The starting design was an antibody Fv whose heavy and light chains both rested against the N-terminal part of the thiamine biosynthesis protein ThiS from Alteromonadales. All structures and outcomes described here were computed predictions, with no experimental confirmation.

Target sequence: MQITVNDKVTEVAEGLSLKQLLELLSVDENGLALAVNQRVINRTLWPQHALHADDQVTLFTVVAGG

Starting design: VH: EVQLVESGGGLVRPGRSLRLSCTVSGFTFSDYGMSWVRQAPGKGLEWISFIRSKAFGGTKEYAASVKGRFTISRDDSKNIAYLQMNSLKTEDTAVYYCTRALVFPNGDDIVFLLNVWGQGTTVTVSS VL: DIQMTQSPSSLSASVGDRVTITCRTSQDIEDWLAWYQQKPGKAPKLLIFDADIRTTGVPSRFSGSGSGTVFTLTISSLQPEDFAAYYCQQYYSTPPTFGQGTRLEIK

Computed backbone of the complex, before any changes:
Amino acid sequence: MQITVNDKVTEVAEGLSLKQLLELLSVDENGLALAVNQRVINRTLWPQHALHADDQVTLFTVVAGG
Amino acid sequence: EVQLVESGGGLVRPGRSLRLSCTVSGFTFSDYGMSWVRQAPGKGLEWISFIRSKAFGGTKEYAASVKGRFTISRDDSKNIAYLQMNSLKTEDTAVYYCTRALVFPNGDDIVFLLNVWGQGTTVTVSS
Amino acid sequence: DIQMTQSPSSLSASVGDRVTITCRTSQDIEDWLAWYQQKPGKAPKLLIFDADIRTTGVPSRFSGSGSGTVFTLTISSLQPEDFAAYYCQQYYSTPPTFGQGTRLEIK
């Protein structure tokens, strides 16, 4: 299936979870926040959140305040 | 654990052929694109070839420097990618790396990141 | 084809130094840029993609920035294990192309 990650169409396996997507992309999860279809998904839900074709995933780094 | 192990390198004379193999483990091989990248001694990285997953048509791409001489292929039942290298030239001397590709359709192009690499196999083409 | 030019080609630095490596592209590639590290005798390793996203296990002292035609990789406090070759790669169009590399050596 195809999904979008940060505006890039990405080829992935069917039924991939958010956790599996981050492993596939090899993304550093520290300080990472993530939205699917403009809704932020809590980190605790990432292992079980299944993606569907044409889902739009946004990865972004949470900036720590000083 | 994801692993890519290249084999088939060696010393050959110009004009001869070699077939490189890349044996993969730790992931569902049929779901992913694969690529070959080479590095001549003391030189940088040069992309050589790419094969898309069968689920997306199994299409193949080649660098201009090897097109018509090299053929990429895959056997999903054996978890092996291949690079058949014909009509070898001295400038083909390099370490050849097998890579797993993350694939991004971009307009009419199929582009990719190379996020898993094997340790390489050395090909020396010398008279 | 998109040409990738790295500067400097080689660099000698001390542990603790701040190091910046620049990659310039022959055309606008948006943020479709990756950085790789290659230690002697080893395969390359993907450090950064989308110009600024670190991969798993990459220390926070590594950061990427830039978009369009100029990109930088910065190491904020150089460690002994960081002495390696570094390559940028565009994945905006086919064929993918790499910079010529930057060799980072201990002073």
């Amino acid at each position: 299936m195809q999904i979008t990650v940060n505006d890039k169409v990405t080829e992935v396996a069917e039924g991939l979870s958010l956790k599996q997507l981050l492993e596939l992309l090899s993304v550093d999860e520290n300080g990472l926040a993530l939205a699917v279809n403009q809704r932020v998904i809590n980190r605790t839900l990432w292992p079980q959140h299944a993606l569907h074709a044409d889902d739009q995933v946004t990865l972004f780094t949470v900036v720590a305040g000083g | 654990e994801v692993q890519l192990v290249e084999s088939g390198g060696g010393l050959v004379r110009p004009g001869r052929s070699l077939r490189l193999s890349c044996t993969v483990s730790g992931f569902t091989f049929s779901d992913y694109g694969m690529s070959w990248v080479r590095q001549a001694p003391g030189k940088g990285l040069e992309w050589i070839s790419f094969i898309r997953s069968k689920a997306f048509g199994g299409t193949k791409e080649y660098a201009a420097s090897v097109k018509g001489r090299f053929t990429i292929s895959r056997d999903d039942s054996k978890n092996i990618a291949y690079l058949q290298m014909n009509s070898l030239k001295t400038e083909d001397t390099a370490v050849y790396y097998c890579t797993r590709a993350l694939v991004f359709p971009n307009g009419d192009d199929i582009v990719f990141l190379l996020n898993v690499w094997g340790q390489g196999t050395t090909v020396t083409v010398s008279s | 084809d998109i040409q990738m030019t790295q500067s400097p080609s080689s660099l000698s630095a001390s542990v603790g130094d701040r190091v910046t490596i620049t990659c310039r592209t022959s055309q606008d590639i948006e943020d479709w840029l990756a950085w790789y590290q290659q230690k002697p005798g080893k395969a390359p390793k993907l450090l950064i993609f989308d110009a600024d996203i670190r991969t798993t296990g990459v220390p926070s002292r590594f950061s990427g920035s830039g978009s369009g035609t100029v990109f930088t990789l910065t190491i904020s406090s150089l460690q002994p294990e960081d002495f390696a070759a570094y390559y940028c790669q565009q994945y905006y169009s086919t064929p993918p192309t790499f910079g010529q590399g930057t060799r980072l050596e201990i002073k």

Residues are numbered sequentially along each chain, not by an antibody scheme, and binder residues are marked heavy or light.

CDR-H3 ran beside a target strand, with heavy Val103 pairing backbones with target Glu11, and heavy Phe104 and Pro105 covering target Val9 to Glu11. Heavy Arg52 formed a salt bridge with that glutamate, heavy Phe56 lay against target Met1, Gln2 and Glu11, and heavy Asp31 met target Ala13. Heavy Tyr32, Leu102 and Asn115 gathered around Leu24 in the target helix. Light Asp31, Trp32 and Asp50 surrounded target Lys8, while light Phe49, Arg54, Thr55 and Thr56 held the target loop from Ser26 to Asp28.

## Variant 1: heavy Arg52Tyr

Heavy Arg52Tyr was predicted to bind far worse than the starting design and was dropped. The arginine had paired with target Glu11, and a neutral tyrosine could not supply its positive charge. Loss of the salt bridge was a plausible cause, although the variant could not be placed reliably on the target.

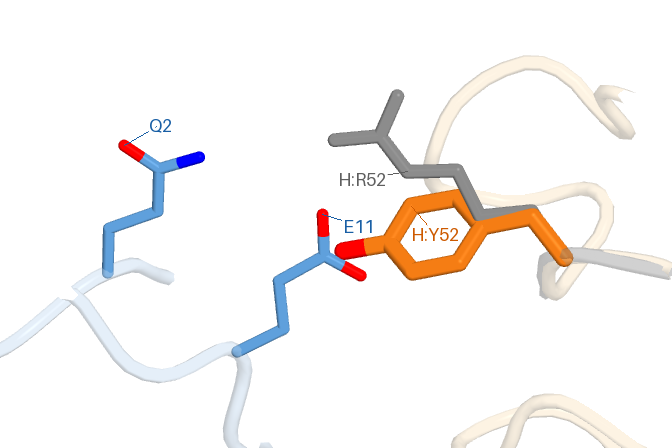
Heavy Arg52Tyr, laid onto the earlier pose near target Gln2 and Glu11, with the old side chain gray, the new one orange and target residues blue. Only one of the repeated predictions is pictured each time, with dashes for its possible hydrogen bonds; the text follows the consensus of the predictions, so the two can differ.

## Variant 2: heavy Tyr32Ala and Phe104Tyr

Together, heavy Tyr32Ala and Phe104Tyr were expected to enhance affinity, and this became the best design so far. The alanine gave up the contact with target Leu24, whereas heavy Tyr104 kept target Thr10 and also reached Lys8. Heavy Leu102 gained target Thr10, and heavy Phe56 lost target Gln2. A hydroxyl-bearing ring may have suited the polar strand surface, but neither change was tested alone.

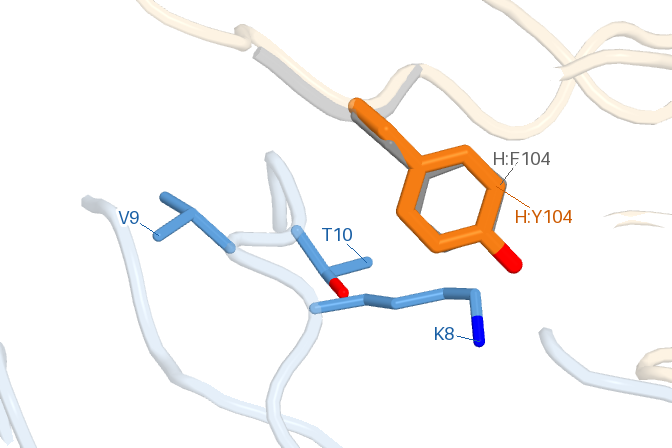
Heavy Phe104Tyr beside target Lys8, Val9 and Thr10.

## Variant 3: heavy Arg52Asn and light Phe49Met

Combining heavy Arg52Asn with light Phe49Met was predicted to impair binding severely, so neither was kept. The short, neutral asparagine lost the salt bridge to target Glu11. The methionine only grazed target Leu25 and Val27, where the framework phenylalanine had rested on Val27. Several heavy-chain contacts also disappeared, although heavy Asn115 gained a hydrogen bond to target Ser26. The result again suggested a need for the arginine, without isolating it.

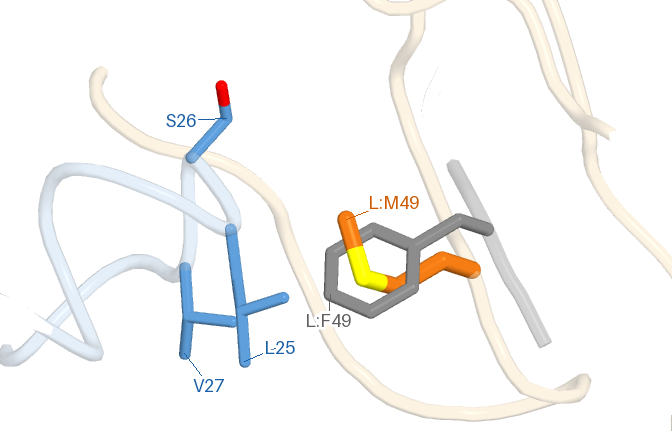
Light Phe49Met near target Leu25, Ser26 and Val27.

## Variant 4: heavy Tyr104Trp and light Asp50Glu

The variant carrying heavy Tyr104Trp and light Asp50Glu was predicted to bind much worse and was set aside. The tyrosine had covered target Lys8 and Thr10, and the aspartate had formed a salt bridge with the same lysine. Two larger side chains may have crowded this site, but no dependable pose emerged to show it.

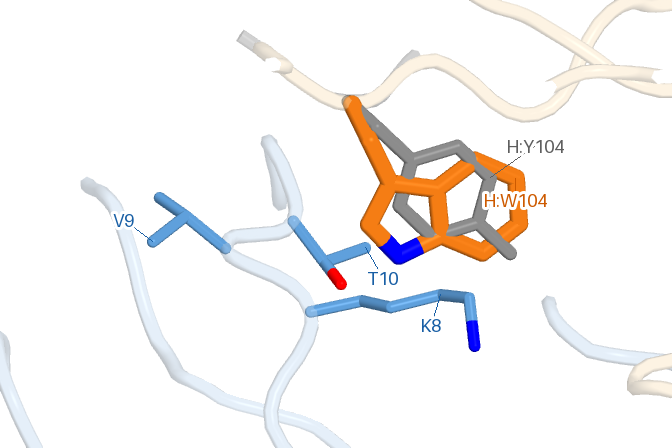
Heavy Tyr104Trp, superimposed on the earlier pose, with target Lys8, Val9 and Thr10.

## Variant 5: light Asp50Tyr and Arg54Leu

Light Asp50Tyr and Arg54Leu were expected to reduce affinity sharply and were discarded. The tyrosine still lay against target Lys8 but could not pair with its charge. The leucine only brushed target Ser26, and the backbone hydrogen bond from that position to target Asp28 was gone. Either lost polar interaction could have contributed.

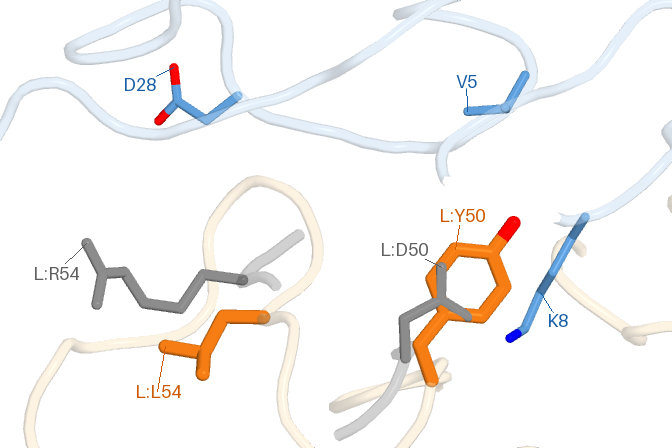
Light Asp50Tyr and Arg54Leu with target Val5, Lys8 and Asp28.

## Variant 6: heavy Arg100Met

On its own, heavy Arg100Met was predicted to impair binding greatly and was not retained. In the best design so far, this arginine formed a salt bridge with target Glu23, lay against target Leu24 and hydrogen-bonded to its backbone. Methionine made only glancing contact with that leucine, which heavy Phe27 now touched, and light Arg54 lost its bond to target Asp28. The end of the helix probably favored a positively charged hydrogen-bond donor.

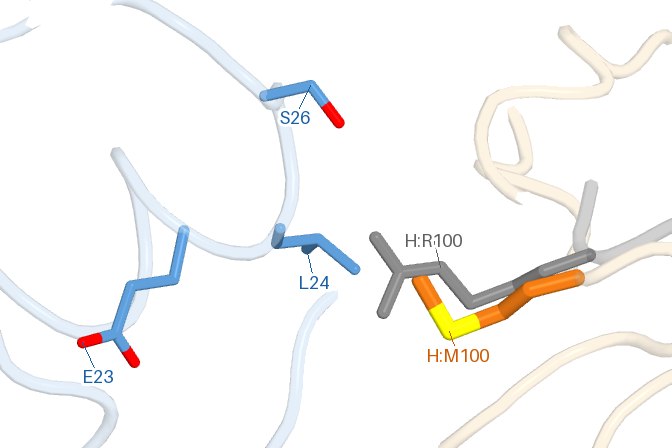
Heavy Arg100Met beside target Glu23, Leu24 and Ser26.

## Variant 7: heavy Pro105Lys

Heavy Pro105Lys was predicted to improve binding and joined the changes from variant 2 in the best design so far. Proline had rested on target Val9 and Glu11. Lysine kept the Val9 contact and added a backbone-to-backbone hydrogen bond with it. Heavy Tyr104 also reached that valine, while light Arg54 lost its bond to target Asp28. Because proline lacks an amide hydrogen, the gain may have come from better strand pairing more than from the new charge.

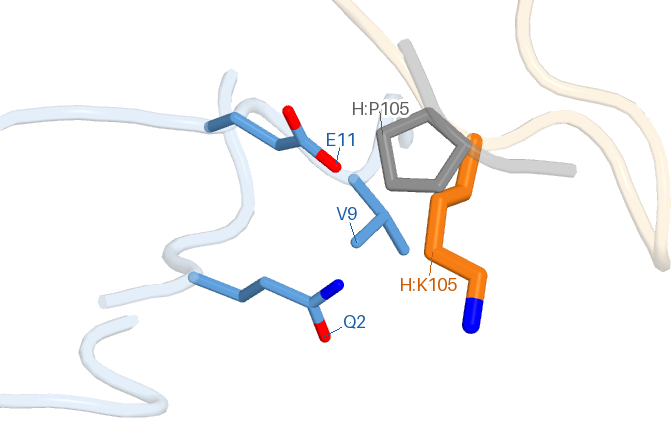
Heavy Pro105Lys alongside target Gln2, Val9 and Glu11.

## Variant 8: heavy Arg100Leu and light Thr55Gln

With heavy Arg100Leu and light Thr55Gln, the design was predicted to bind far worse, and both were dropped. Leucine lost the arginine's hydrogen bond to the target Leu24 backbone and found no lasting contact, whereas glutamine stayed against target Ser26 as threonine had. Contacts elsewhere were both gained and lost. Given variant 6, the missing arginine was the likelier cause.

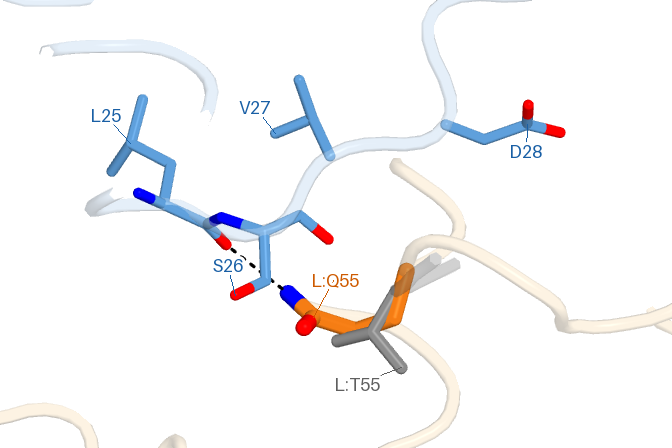
Light Thr55Gln near target Leu25, Ser26, Val27 and Asp28.

## Variant 9: heavy Phe56Asn and light Arg54Leu

Heavy Phe56Asn with light Arg54Leu was expected to leave affinity about the same and was not adopted. Asparagine kept the contact with target Glu11 but released Met1. Light Arg54 by now only skimmed the target loop, so little was given up when leucine made no stable contact. Neither original side chain appeared essential in this background.

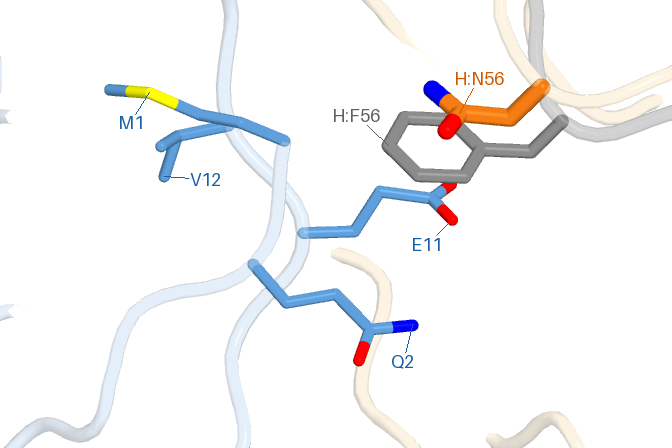
Heavy Phe56Asn with target Met1, Gln2, Glu11 and Val12.

## Variant 10: heavy Leu102Phe

Predicted binding was essentially unchanged by heavy Leu102Phe, so leucine stayed. The ring preserved the hydrophobic contacts with target Leu24 and Leu25 and extended to Thr10 and Leu21, while heavy Arg100 engaged the helix more fully. However, heavy Val103 lost its backbone bond to target Glu11, and contacts with target Met1 and Ala13 lapsed. These gains and losses may have cancelled.

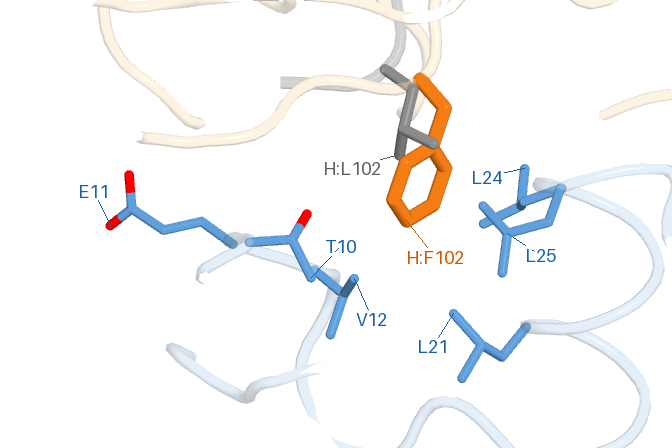
Heavy Leu102Phe among target Thr10, Glu11, Val12, Leu21, Leu24 and Leu25.

## Variant 11: heavy Phe56Lys and light Thr55Asn

A large reduction in affinity was expected from heavy Phe56Lys and light Thr55Asn, which were rejected. Lysine touched target Glu11 without forming a salt bridge and lost Met1. Asparagine sat only loosely by target Leu25 and Ser26, where threonine had pressed against Ser26. Losing target Met1 had been tolerated in variant 9, which pointed to the looser loop contact or the added positive charge near heavy Arg52.

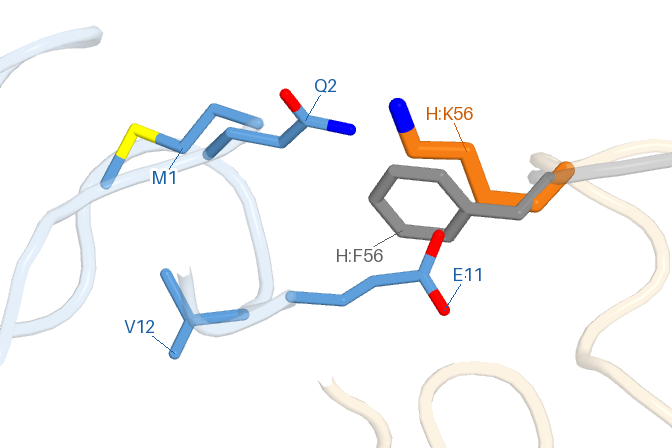
Heavy Phe56Lys near target Met1, Gln2, Glu11 and Val12.

## Variant 12: light Asp50Leu

The single change light Asp50Leu was predicted to impair binding and was not kept. Leucine remained against target Lys8 but lost the salt bridge. Heavy Tyr104 also released target Val9, and new contacts between heavy Arg100 and the helix did not make up the difference. Packing alone therefore seemed a poor substitute for a negative charge beside the lysine.

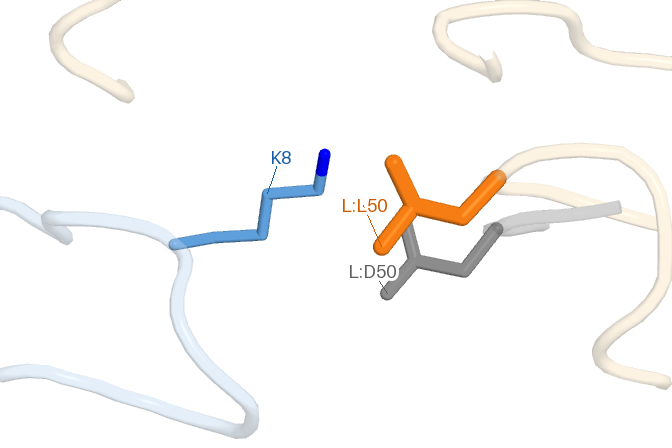
Light Asp50Leu beside target Lys8.

## Variant 13: heavy Asn115Phe and light Thr56Ser

Heavy Asn115Phe and light Thr56Ser gave a design predicted to bind worse, and it went no further. Phenylalanine lay against target Leu24, but the hydrogen bonds to that residue's backbone from heavy Asn115 and Arg100 were both lost. Serine kept the backbone pairing with target Ser26, without threonine's additional bonds to the backbone of target Ser26, Val27 and Asp28. Weaker hydrogen bonding at either site could have been responsible.

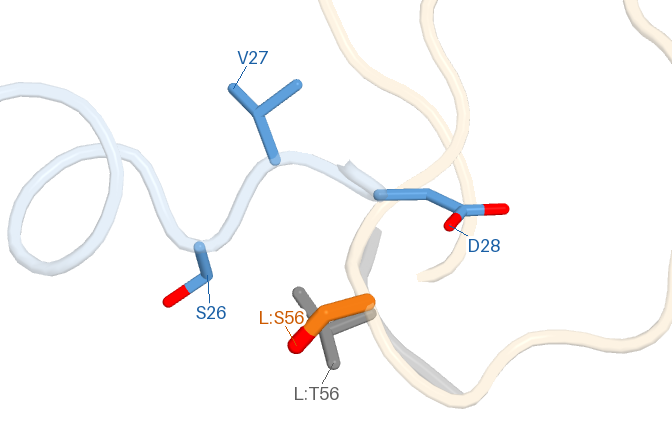
Light Thr56Ser along target Ser26, Val27 and Asp28.

## Variant 14: heavy Asp31Val and Arg100Glu

Heavy Asp31Val and Arg100Glu were jointly expected to reduce affinity and were left out. Valine met target Ala13 just as aspartate had. Glutamate scarcely reached target Leu24 and could not donate the arginine's hydrogen bond to its backbone. A negative charge near target Glu23 was probably also unfavorable, though the two changes were not separated.

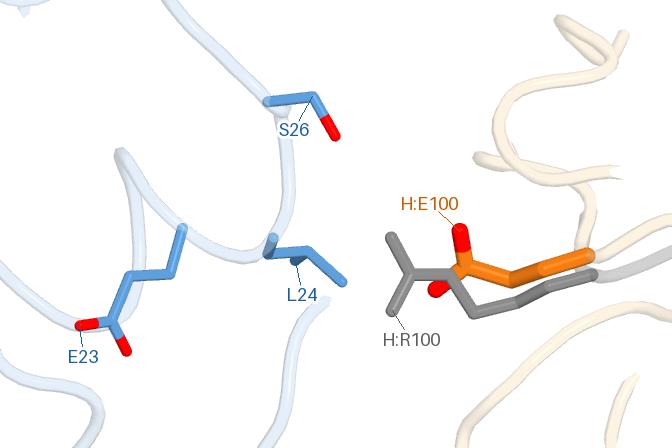
Heavy Arg100Glu with target Glu23, Leu24 and Ser26.

## Variant 15: heavy Phe56Leu and light Asp50Glu

Pairing heavy Phe56Leu with light Asp50Glu was predicted to impair binding, and the best design so far stood. Leucine retained target Glu11 but not Met1. Glutamate still touched target Lys8, yet exchanged the salt bridge for a hydrogen bond to target Asn6. Its extra methylene group apparently carried the charge away from the lysine.

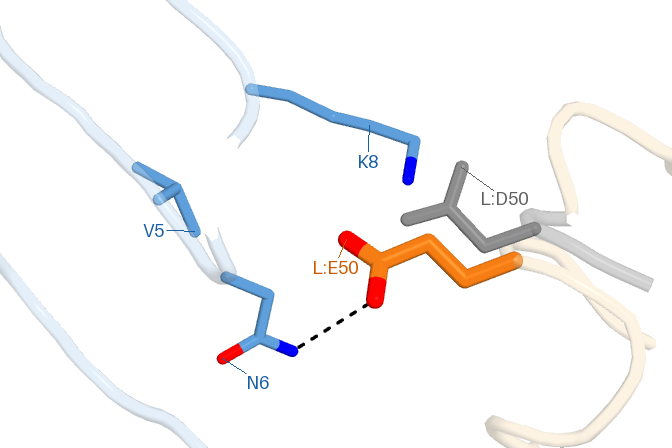
Light Asp50Glu near target Val5, Asn6 and Lys8.

## Variant 16: heavy Asn115Val and light Asp50Glu

The design with heavy Asn115Val and light Asp50Glu was predicted to bind worse and was discarded. Glutamate again bonded to target Asn6 in place of the Lys8 salt bridge. Valine hardly met target Leu24, whose backbone lost its bonds from heavy Asn115 and Arg100. The same double loss in variant 13 suggested that the asparagine helped position the arginine.

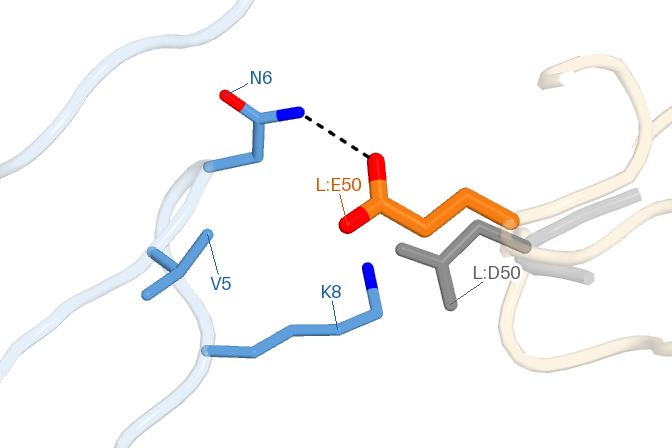
Light Asp50Glu in this variant, with target Val5, Asn6 and Lys8.

## Variant 17: heavy Leu102Met and light Thr56Val

Heavy Leu102Met and light Thr56Val were expected to make little difference to affinity and were not carried forward. Methionine covered target Leu24 and Leu25 as leucine had. Valine lacked threonine's hydroxyl bonds but kept the backbone pairing with target Ser26 and lay against it. Heavy Arg100 settled onto target Leu24 and light Arg54 regained its bond to target Asp28, possibly compensating.

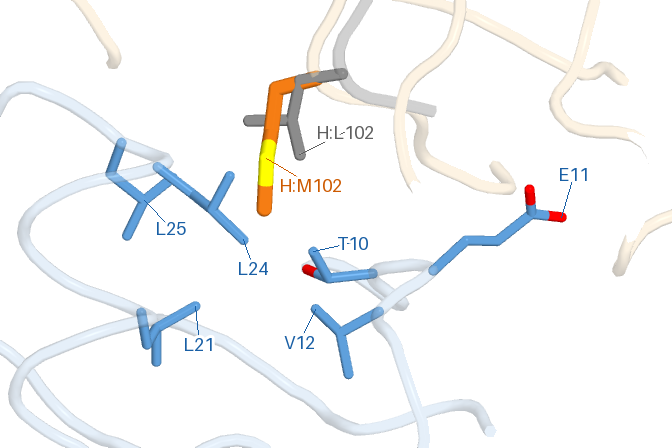
Heavy Leu102Met among target Thr10, Glu11, Val12, Leu21, Leu24 and Leu25.

## The final design and the target's preferences

The best design overall was variant 7, carrying heavy Tyr32Ala, Phe104Tyr and Pro105Lys. It was predicted to bind far better than the starting design, with moderate confidence in its modelled interface.

Final design: VH: EVQLVESGGGLVRPGRSLRLSCTVSGFTFSDAGMSWVRQAPGKGLEWISFIRSKAFGGTKEYAASVKGRFTISRDDSKNIAYLQMNSLKTEDTAVYYCTRALVYKNGDDIVFLLNVWGQGTTVTVSS VL: DIQMTQSPSSLSASVGDRVTITCRTSQDIEDWLAWYQQKPGKAPKLLIFDADIRTTGVPSRFSGSGSGTVFTLTISSLQPEDFAAYYCQQYYSTPPTFGQGTRLEIK

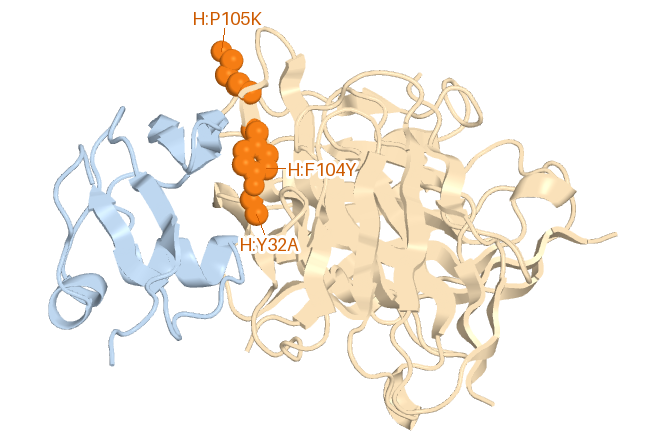
The final complex, with the target pale blue, the binder pale orange and the side chains that differ from the start as orange spheres.

The predictions favored a CDR-H3 that paired with the target strand, using the backbones of heavy Val103 and a non-proline residue at heavy 105 to reach target Glu11 and Val9. Tyrosine at heavy 104 accompanied a gain and tryptophan a loss, each alongside another change. Around this strand, they favored heavy Arg52 opposite target Glu11 and light Asp50 opposite target Lys8, where side-chain length seemed to matter as well as charge. At the helix end, they favored the hydrogen-bond donors heavy Arg100 and Asn115 facing the target Leu24 backbone.

There was more latitude at heavy 102, where leucine, methionine and phenylalanine all covered the target's helix leucines. In paired changes, heavy 56 tolerated asparagine, and light 56 tolerated valine, which is branched like threonine. Light Phe49 and Thr55 seemed best retained against the target loop, although neither was changed alone. Above all, the predictions argued against giving up the salt bridges to target Lys8 and Glu11, or trading the hydrogen bonds at the helix end for hydrophobic side chains.